User: The target is an Lcl C-terminal domain-containing protein: MTSGRFIDNKDGTITDSLTSLMWMQEDSFLRLKKFITYPQALKLLKKTNEESFAGYSDWRLPDKHEAYSIYLDRAEILDKYDMVVHLDSAFSPGCGYNTWTSHARGNVTAYCFSFGNGTGGHKETEDNLNDSVRFVRGVLDTTKYKKKTIPQPKDVITRGGGWR
The starting minibinder has 63 residues: MSLAEYKALFKKYSDMLFFLYWELDQAKGDGERSAELRAEIRAVGRLFEGVDDALQAFIEAEQ

Co-folded model of the target and the binder:
């Protein structure tokens, strides 16, 4: 199950040869040791670019299709609490479970993608419950990577009964 | 409660919250349903925070 798709650049970045995107090897949970809200993710982004992480100043939040592009059914690393996230082993374990994305509705909600579940949906921007961000740079290469319909939570998560 | 049991609850509540937020987004325009979902999100969120606190305590005790 080996893939040459993800190249560890040995500078805290990963090159994805399929999409031509570059990802940070560590997400915000590894960097901050805490969950973050959407505004906190934007603040961390500004700091990341001001400090020119790995020599780059054009980091950004992924869009939802870019987040989904690195969700791989057969890849498994363990997150901060040893839950499976479906990321390639080039990415650092002990990471967050979700990523905020750039799909926001004003200051009210933003789309958050789960690397554990392979689905996403809008959450209130002030939510930080299990929320992190993984920054990306570059332009998605749609000549090699064909966008797919992202599953909805109802398709992949068992709702469960109401909590009591 | 064991560490394994707390990890299972963490995943359960995290997934439940994700689903509840999705339902809330789908319920736009239904004020009664939205209020019910927000109340459920707050309740599950409190449980999630308690489980997260417990998990962090287990990790700190292992240092």
């Amino acid at each position: 199950m080996t893939s040459g798709r993800f190249i560890d650049n040995k500078d805290g970045t990963i090159t994805d040869s399929l999409t031509s995107l570059m990802w940070m090897q560590e997400d915000s949970f590894l960097r901050l040791k805490k969950f973050i809200t959407y505004p906190q993710a934007l603040k961390l982004l500004k700091k990341t670019n001001e400090e020119s992480f790995a020599g780059y100043s054009d980091w950004r939040l992924p869009d939802k299709h870019e987040a989904y592009s690195i969700y791989l059914d057969r890849a498994e690393i363990l997150d901060k609490y040893d839950m499976v996230v479906h990321l390639d082993s080039a990415f650092s374990p002990g990471c967050g479970y979700n990523t905020w994305t750039s799909h926001a509705r004003g200051n009210v909600t933003a789309y958050c993608f789960s690397f554990g579940n392979g689905t996403g949906g809008h959450k209130e921007t002030e939510d930080n419950l299990n929320d992190s961000v993984r920054f990306v740079r570059g332009v998605l290469d749609t000549t090699k990577y064909k966008k797919k319909t992202i599953p909805q939570p109802k398709d992949v998560i068992t709702r469960g009964g109401g909590w009591r | 409660m064991s560490l394994a049991e707390y990890k299972a609850l963490f995943k359960k509540y995290s997934d439940m919250l994700f689903f509840l937020y999705w339902e809330l987004d789908q319920a736009k325009g239904d004020g009664e349903r939205s209020a019910e979902l927000r109340a459920e999100i707050r309740a599950v969120g409190r449980l999630f925070e308690g489980v997260d606190d417990a998990l962090q305590a287990f990790i700190e005790a292992e240092q």
Where do they meet?

Model: The binder's first helix runs from target Y81 and M83, past N117, to K123, E124, P153 and K154. Its second helix meets target Y81, L129, N130 and W163. All structures and binding effects here are computed predictions, not measurements.

User: Would E40D + I59K be expected to raise or lower binding?

Model: Raise it, most likely, and both substitutions carry forward. In the second helix, D40 trades a salt bridge with target R159 for one with R164 and rests against W163. K59 gives up packing on target Y81 and only grazes K80. Neither change can be credited alone.

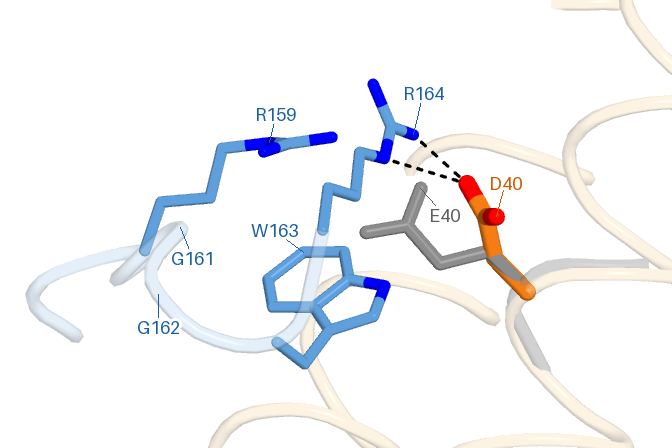
E40D near target R159, W163 and R164, with the old side chain gray, the new one orange and target residues blue. In every panel, a dashed line is a polar contact in that particular model; a bond that most other predictions lack is treated as absent in the text.

User: Tell me if adding F10M + F48T + L55W + Q56V compromises binding.

Model: Yes, severely, according to the prediction. Binder F10, F48 and L55 normally cover a patch including target Y81, L129 and N130, with Q56 at its edge. Replacing both phenylalanines may undo that packing, but the mutant cannot be placed reliably.

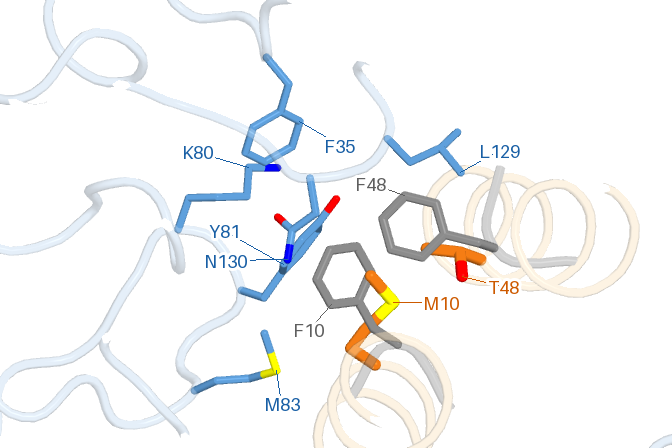
F10M + F48T near target F35, Y81, L129 and N130.

User: Characterise the effect of E49L + L55I.

Model: Neutral: predicted binding is about the same, so neither is kept. In the second helix, position 49 still meets target L129 and position 55 still meets target Y81, suggesting some latitude in side-chain shape.

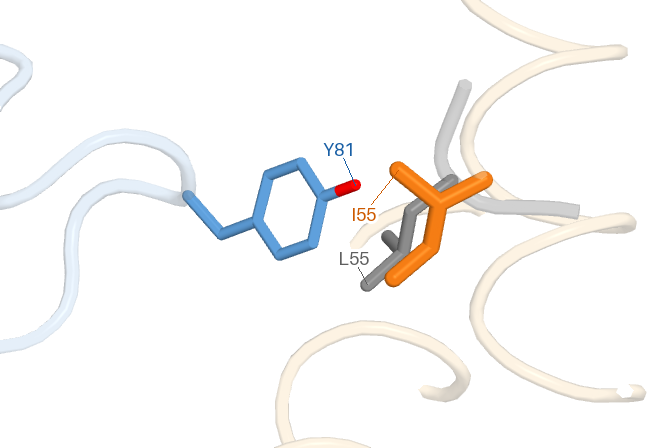
L55I beside target Y81.

User: Is K7I a gain-of-affinity substitution?

Model: No, it reduces predicted affinity. This first-helix lysine forms a salt bridge with target D82 and lies against M83. Isoleucine only brushes target Y81 and M83, so the lost charge and reach probably matter.

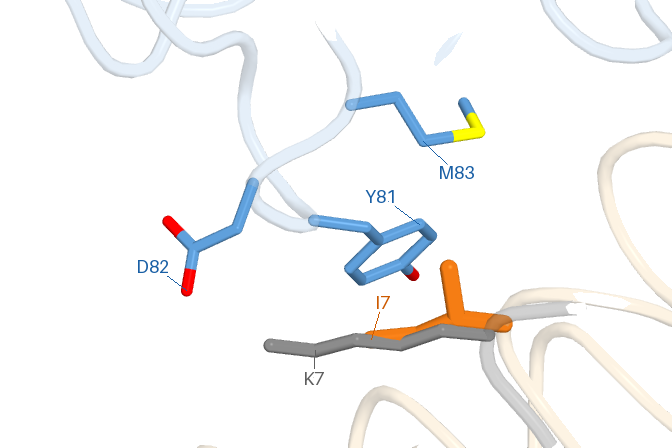
K7I beside target Y81, D82 and M83.

User: Does K11T + D40N + F48L + E49Y improve binding?

Model: No, modelled binding is far worse. N40 loses the contacts with target W163 and R164, while L48 keeps target L129 but loses F35 and N130. T11 packing against target M83 and a hydrogen bond from Y49 to target N128 apparently cannot compensate.

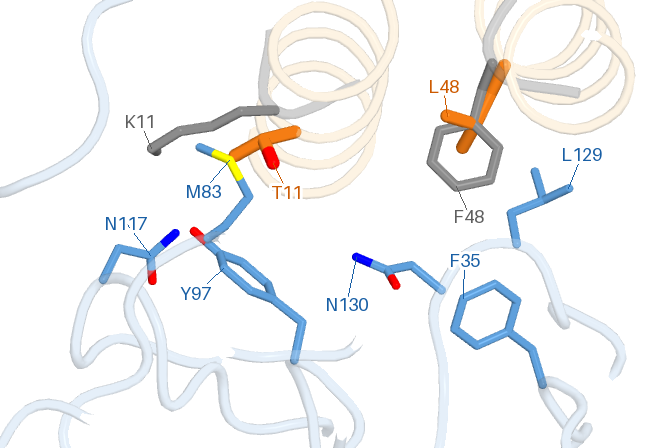
F48L + K11T near target F35, M83, L129 and N130.

User: Relative to the best design so far, would E23W be expected to raise or lower binding?

Model: Lower it, most likely. In the first helix, E23 forms a salt bridge with target R159, whereas tryptophan hardly reaches target W163. It seems to surrender a charge pair for little packing in return.

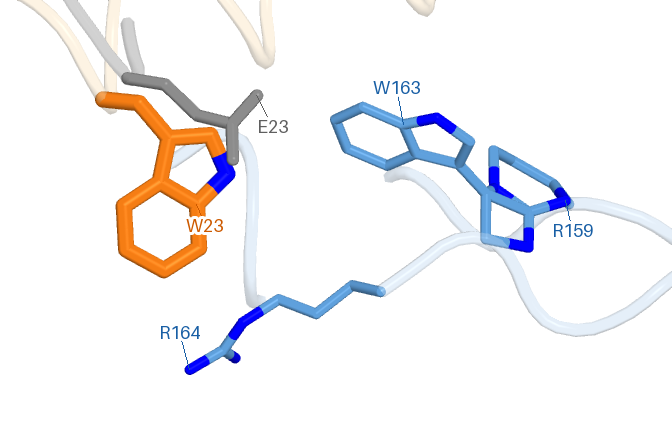
E23W near target R159, W163 and R164.

User: Tell me if D15K compromises binding.

Model: It doesn't; it strengthens predicted binding and is kept. This first-helix position exchanges a hydrogen bond to target N117 for packing against I157. Lysine's long hydrocarbon stem may suit that nonpolar neighbour, though binder F10 also gains contact with target M83 and Y97.

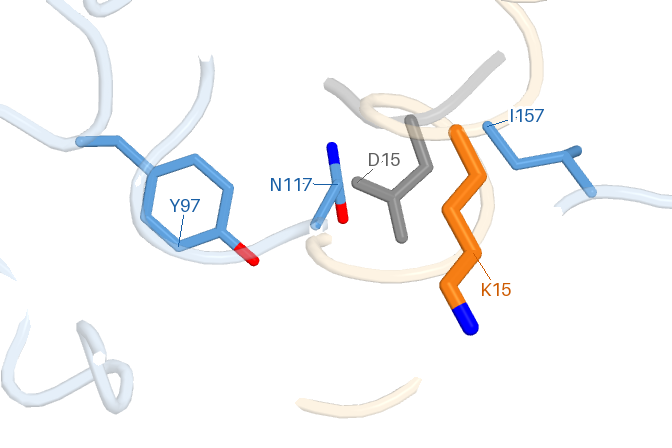
D15K near target Y97, N117 and I157.

User: Characterise the effect of Y21W.

Model: Neutral: computed binding is essentially unaltered, so Y21 stays. Either ring lies against target K123 and E124 from the first helix, and the larger one offers no evident advantage.

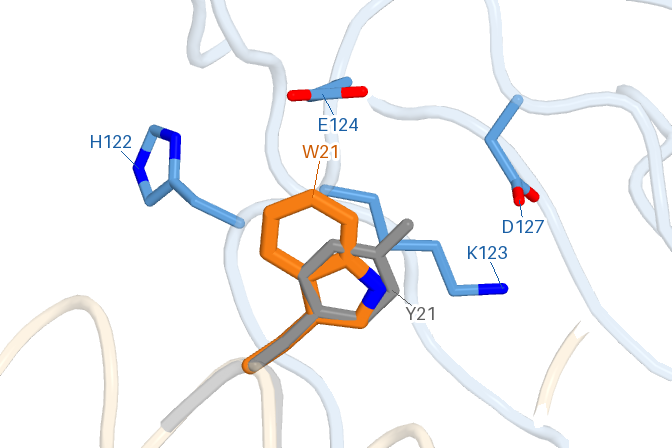
Y21W beside target K123, E124 and D127.

User: Is F10I + K15Y + W22E + D25A a gain-of-affinity mutant?

Model: No, predicted affinity falls sharply. The original first-helix residues supply packing against target Y81, M83, I157 and P153, plus binder D25's salt bridge to target R105. No dependable bound structure emerges, so the damage cannot be apportioned.

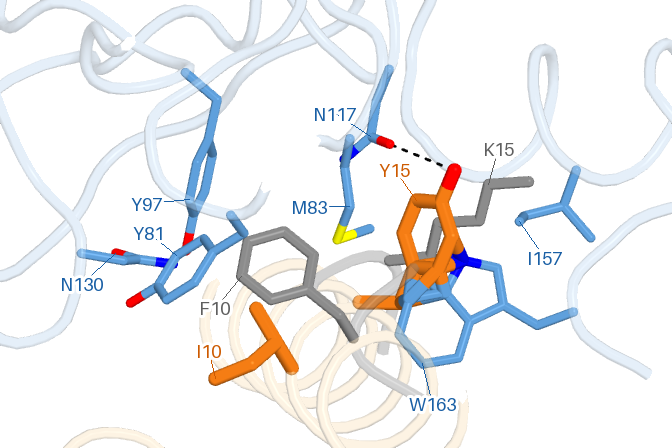
F10I + K15Y near target Y81, M83 and I157.

User: Does S14F + F18Q + F19V + E49M improve binding?

Model: No, it is expected to be much worse, and the new contacts are uncertain. S14F removes a hydroxyl that bonds to target N117, F18Q a ring against target S114, and F19V a ring against target P153 and I157. E49M alters a neighbour of target L129. Lost aromatic packing is one plausible cause.

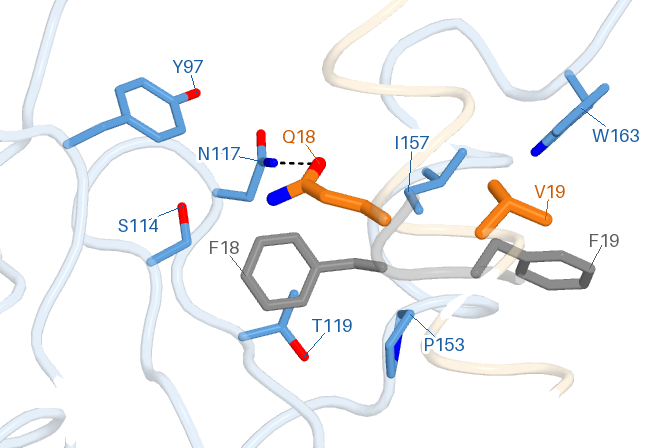
F18Q + F19V near target S114, P153 and I157.

User: Would L20Y + W22P be expected to raise or lower binding?

Model: Lower it greatly, most likely. P22 loses tryptophan's packing against target P153 and K154, and proline may also distort the first helix. Position 20, previously without a stable contact, only skims target W163 as tyrosine.

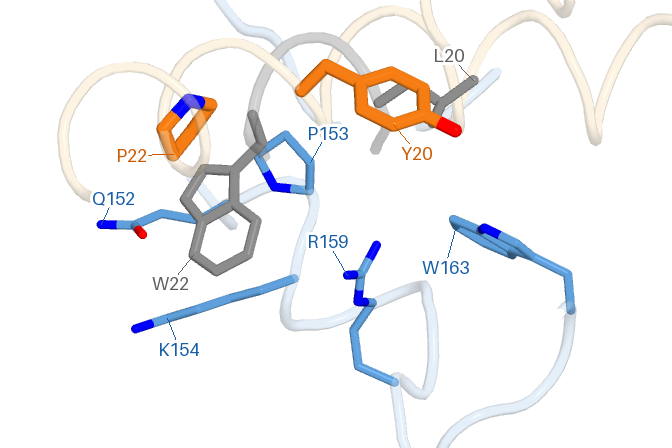
L20Y + W22P near target P153, K154 and W163.

User: Tell me if F10I + K15G + F18H + W22Y compromises binding.

Model: Yes, predicted binding is badly compromised, with no trustworthy placement. These positions pack along the first helix, against target Y81, I157, S114 and P153 respectively. Each side chain shrinks, and glycine may loosen the helix too.

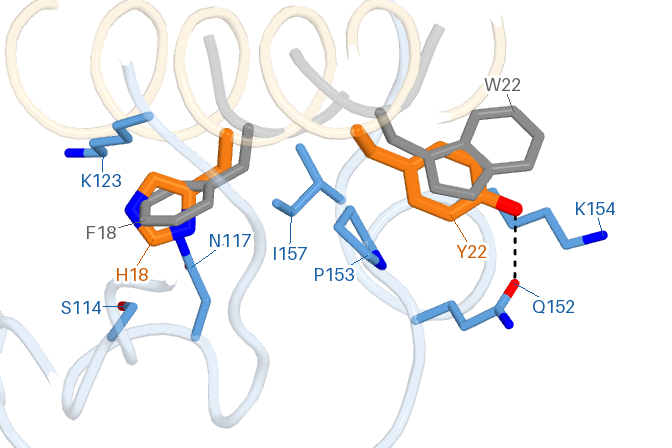
F18H + W22Y near target S114, P153 and K154.

User: Characterise the effect of K7W + F10Y + F18H + Y21Q.

Model: Strongly unfavourable: modelled binding suffers and the binder shifts. W7 and Y10 remain around target Y81 and M83. H18 leaves the target's S114 patch for P153, and Q21 leaves target K123 and E124 for H122. Binder W22 also loses target P153, suggesting that the disruption spreads.

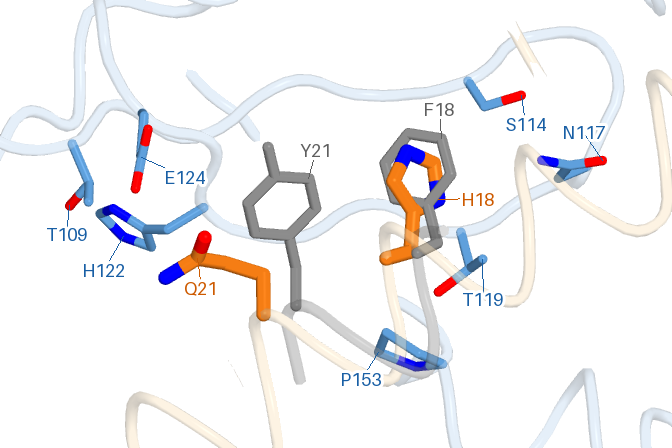
F18H + Y21Q near target S114, H122, E124 and P153.

User: Is F10P + E62D a gain-of-affinity mutant?

Model: No, it greatly reduces predicted affinity. P10 loses the ring's contacts with target Y81, M83, Y97 and N130, and the binder shifts. D62 escapes a nearby like charge, target D82, but lost packing and proline's strain on the helix probably outweigh that.

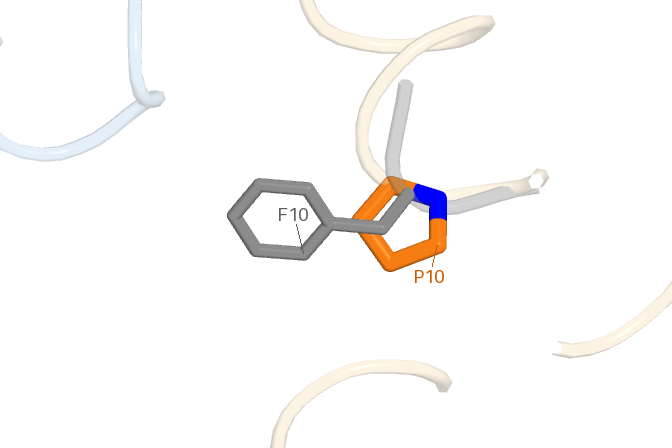
F10P, with the old binder laid onto the new pose and no target residue close enough to draw.

User: Does M16L + F18D improve binding?

Model: No, computed binding is far worse. L16 gains contact with target W163. D18 hydrogen-bonds to target N117 and touches P153, but gives up phenylalanine's packing against target N98, S114, G120 and K123. Binder K15 also loses target I157. Neither substitution is isolated as the cause.

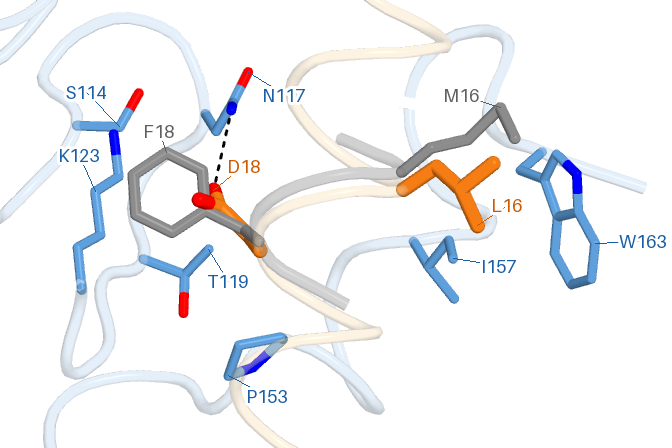
M16L + F18D near target S114, N117, P153 and W163.

User: Would L3K + F18D + Y21W + D52M be expected to raise or lower binding?

Model: Raise it, most likely, and all four carry forward. K3 adds a salt bridge to target D82 where leucine had no lasting contact. M52 replaces a hydrogen bond to target N130 with broader packing across Y81, L129 and N130. W21 retains target K123 and E124, and D18 again trades ring packing for a bond to target N117. Aspartate is thus tolerated in this combination, though the contacts don't settle why.

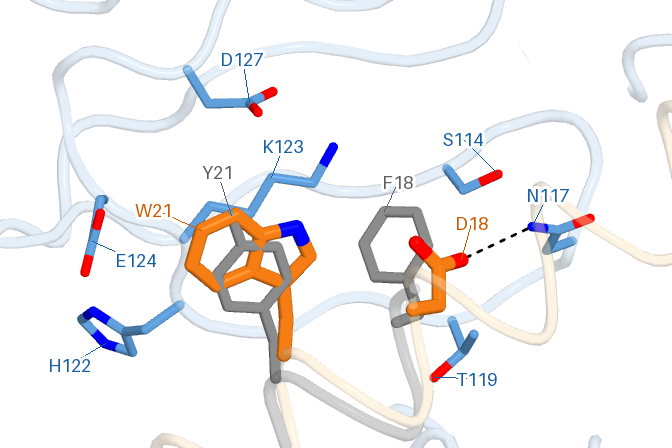
F18D + Y21W near target N117, K123 and E124.

User: Tell me if M52S compromises binding.

Model: No, predicted binding is roughly intact, and M52 stays. Serine keeps target Y81 but loses L129 and N130, while binder L55 and Q56 gain contacts nearby. Methionine's extra packing therefore seems dispensable at this second-helix position.

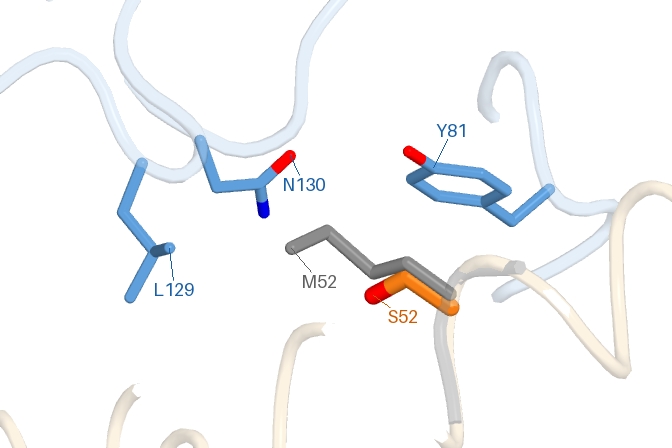
M52S near target Y81, L129 and N130.

User: Which design is best overall?

Model: The one carrying L3K + D15K + F18D + Y21W + E40D + D52M + I59K, predicted to bind far better than the start: MSKAEYKALFKKYSKMLDFLWWELDQAKGDGERSAELRADIRAVGRLFEGVMDALQAFKEAEQ

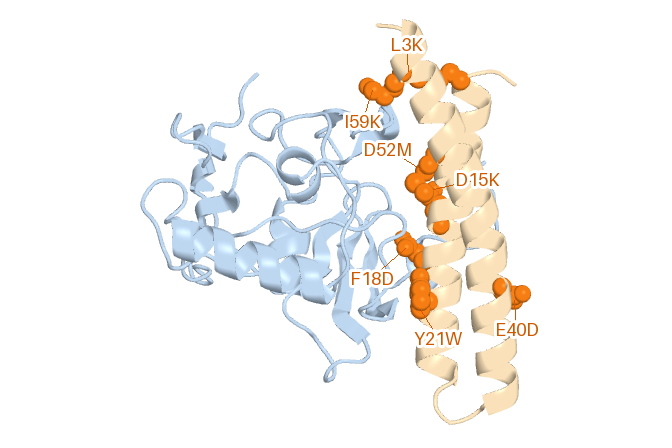
The final complex, with the target pale blue, the binder pale orange and side chains that differ from the start as orange spheres.

User: What does this target want from a binder?

Model: The predictions favour lysines around target D82. Binder K7 has the most direct support, while K3 and K59 form salt bridges there in the final model. They also favour lysine over aspartate at binder position 15, beside target I157, and glutamate over tryptophan at 23.

Aromatic rings appear to carry the packing, although the evidence comes from combined substitutions: binder F10 against target Y81 and M83, binder F19 and W22 against target P153 and K154, and binder F48 against target L129 and N130. Binder position 21 accepts tyrosine or tryptophan, 49, 52 and 55 allow some variation, and 18 depends on context. The predictions argue against putting proline in the first helix or stripping several interface rings at once.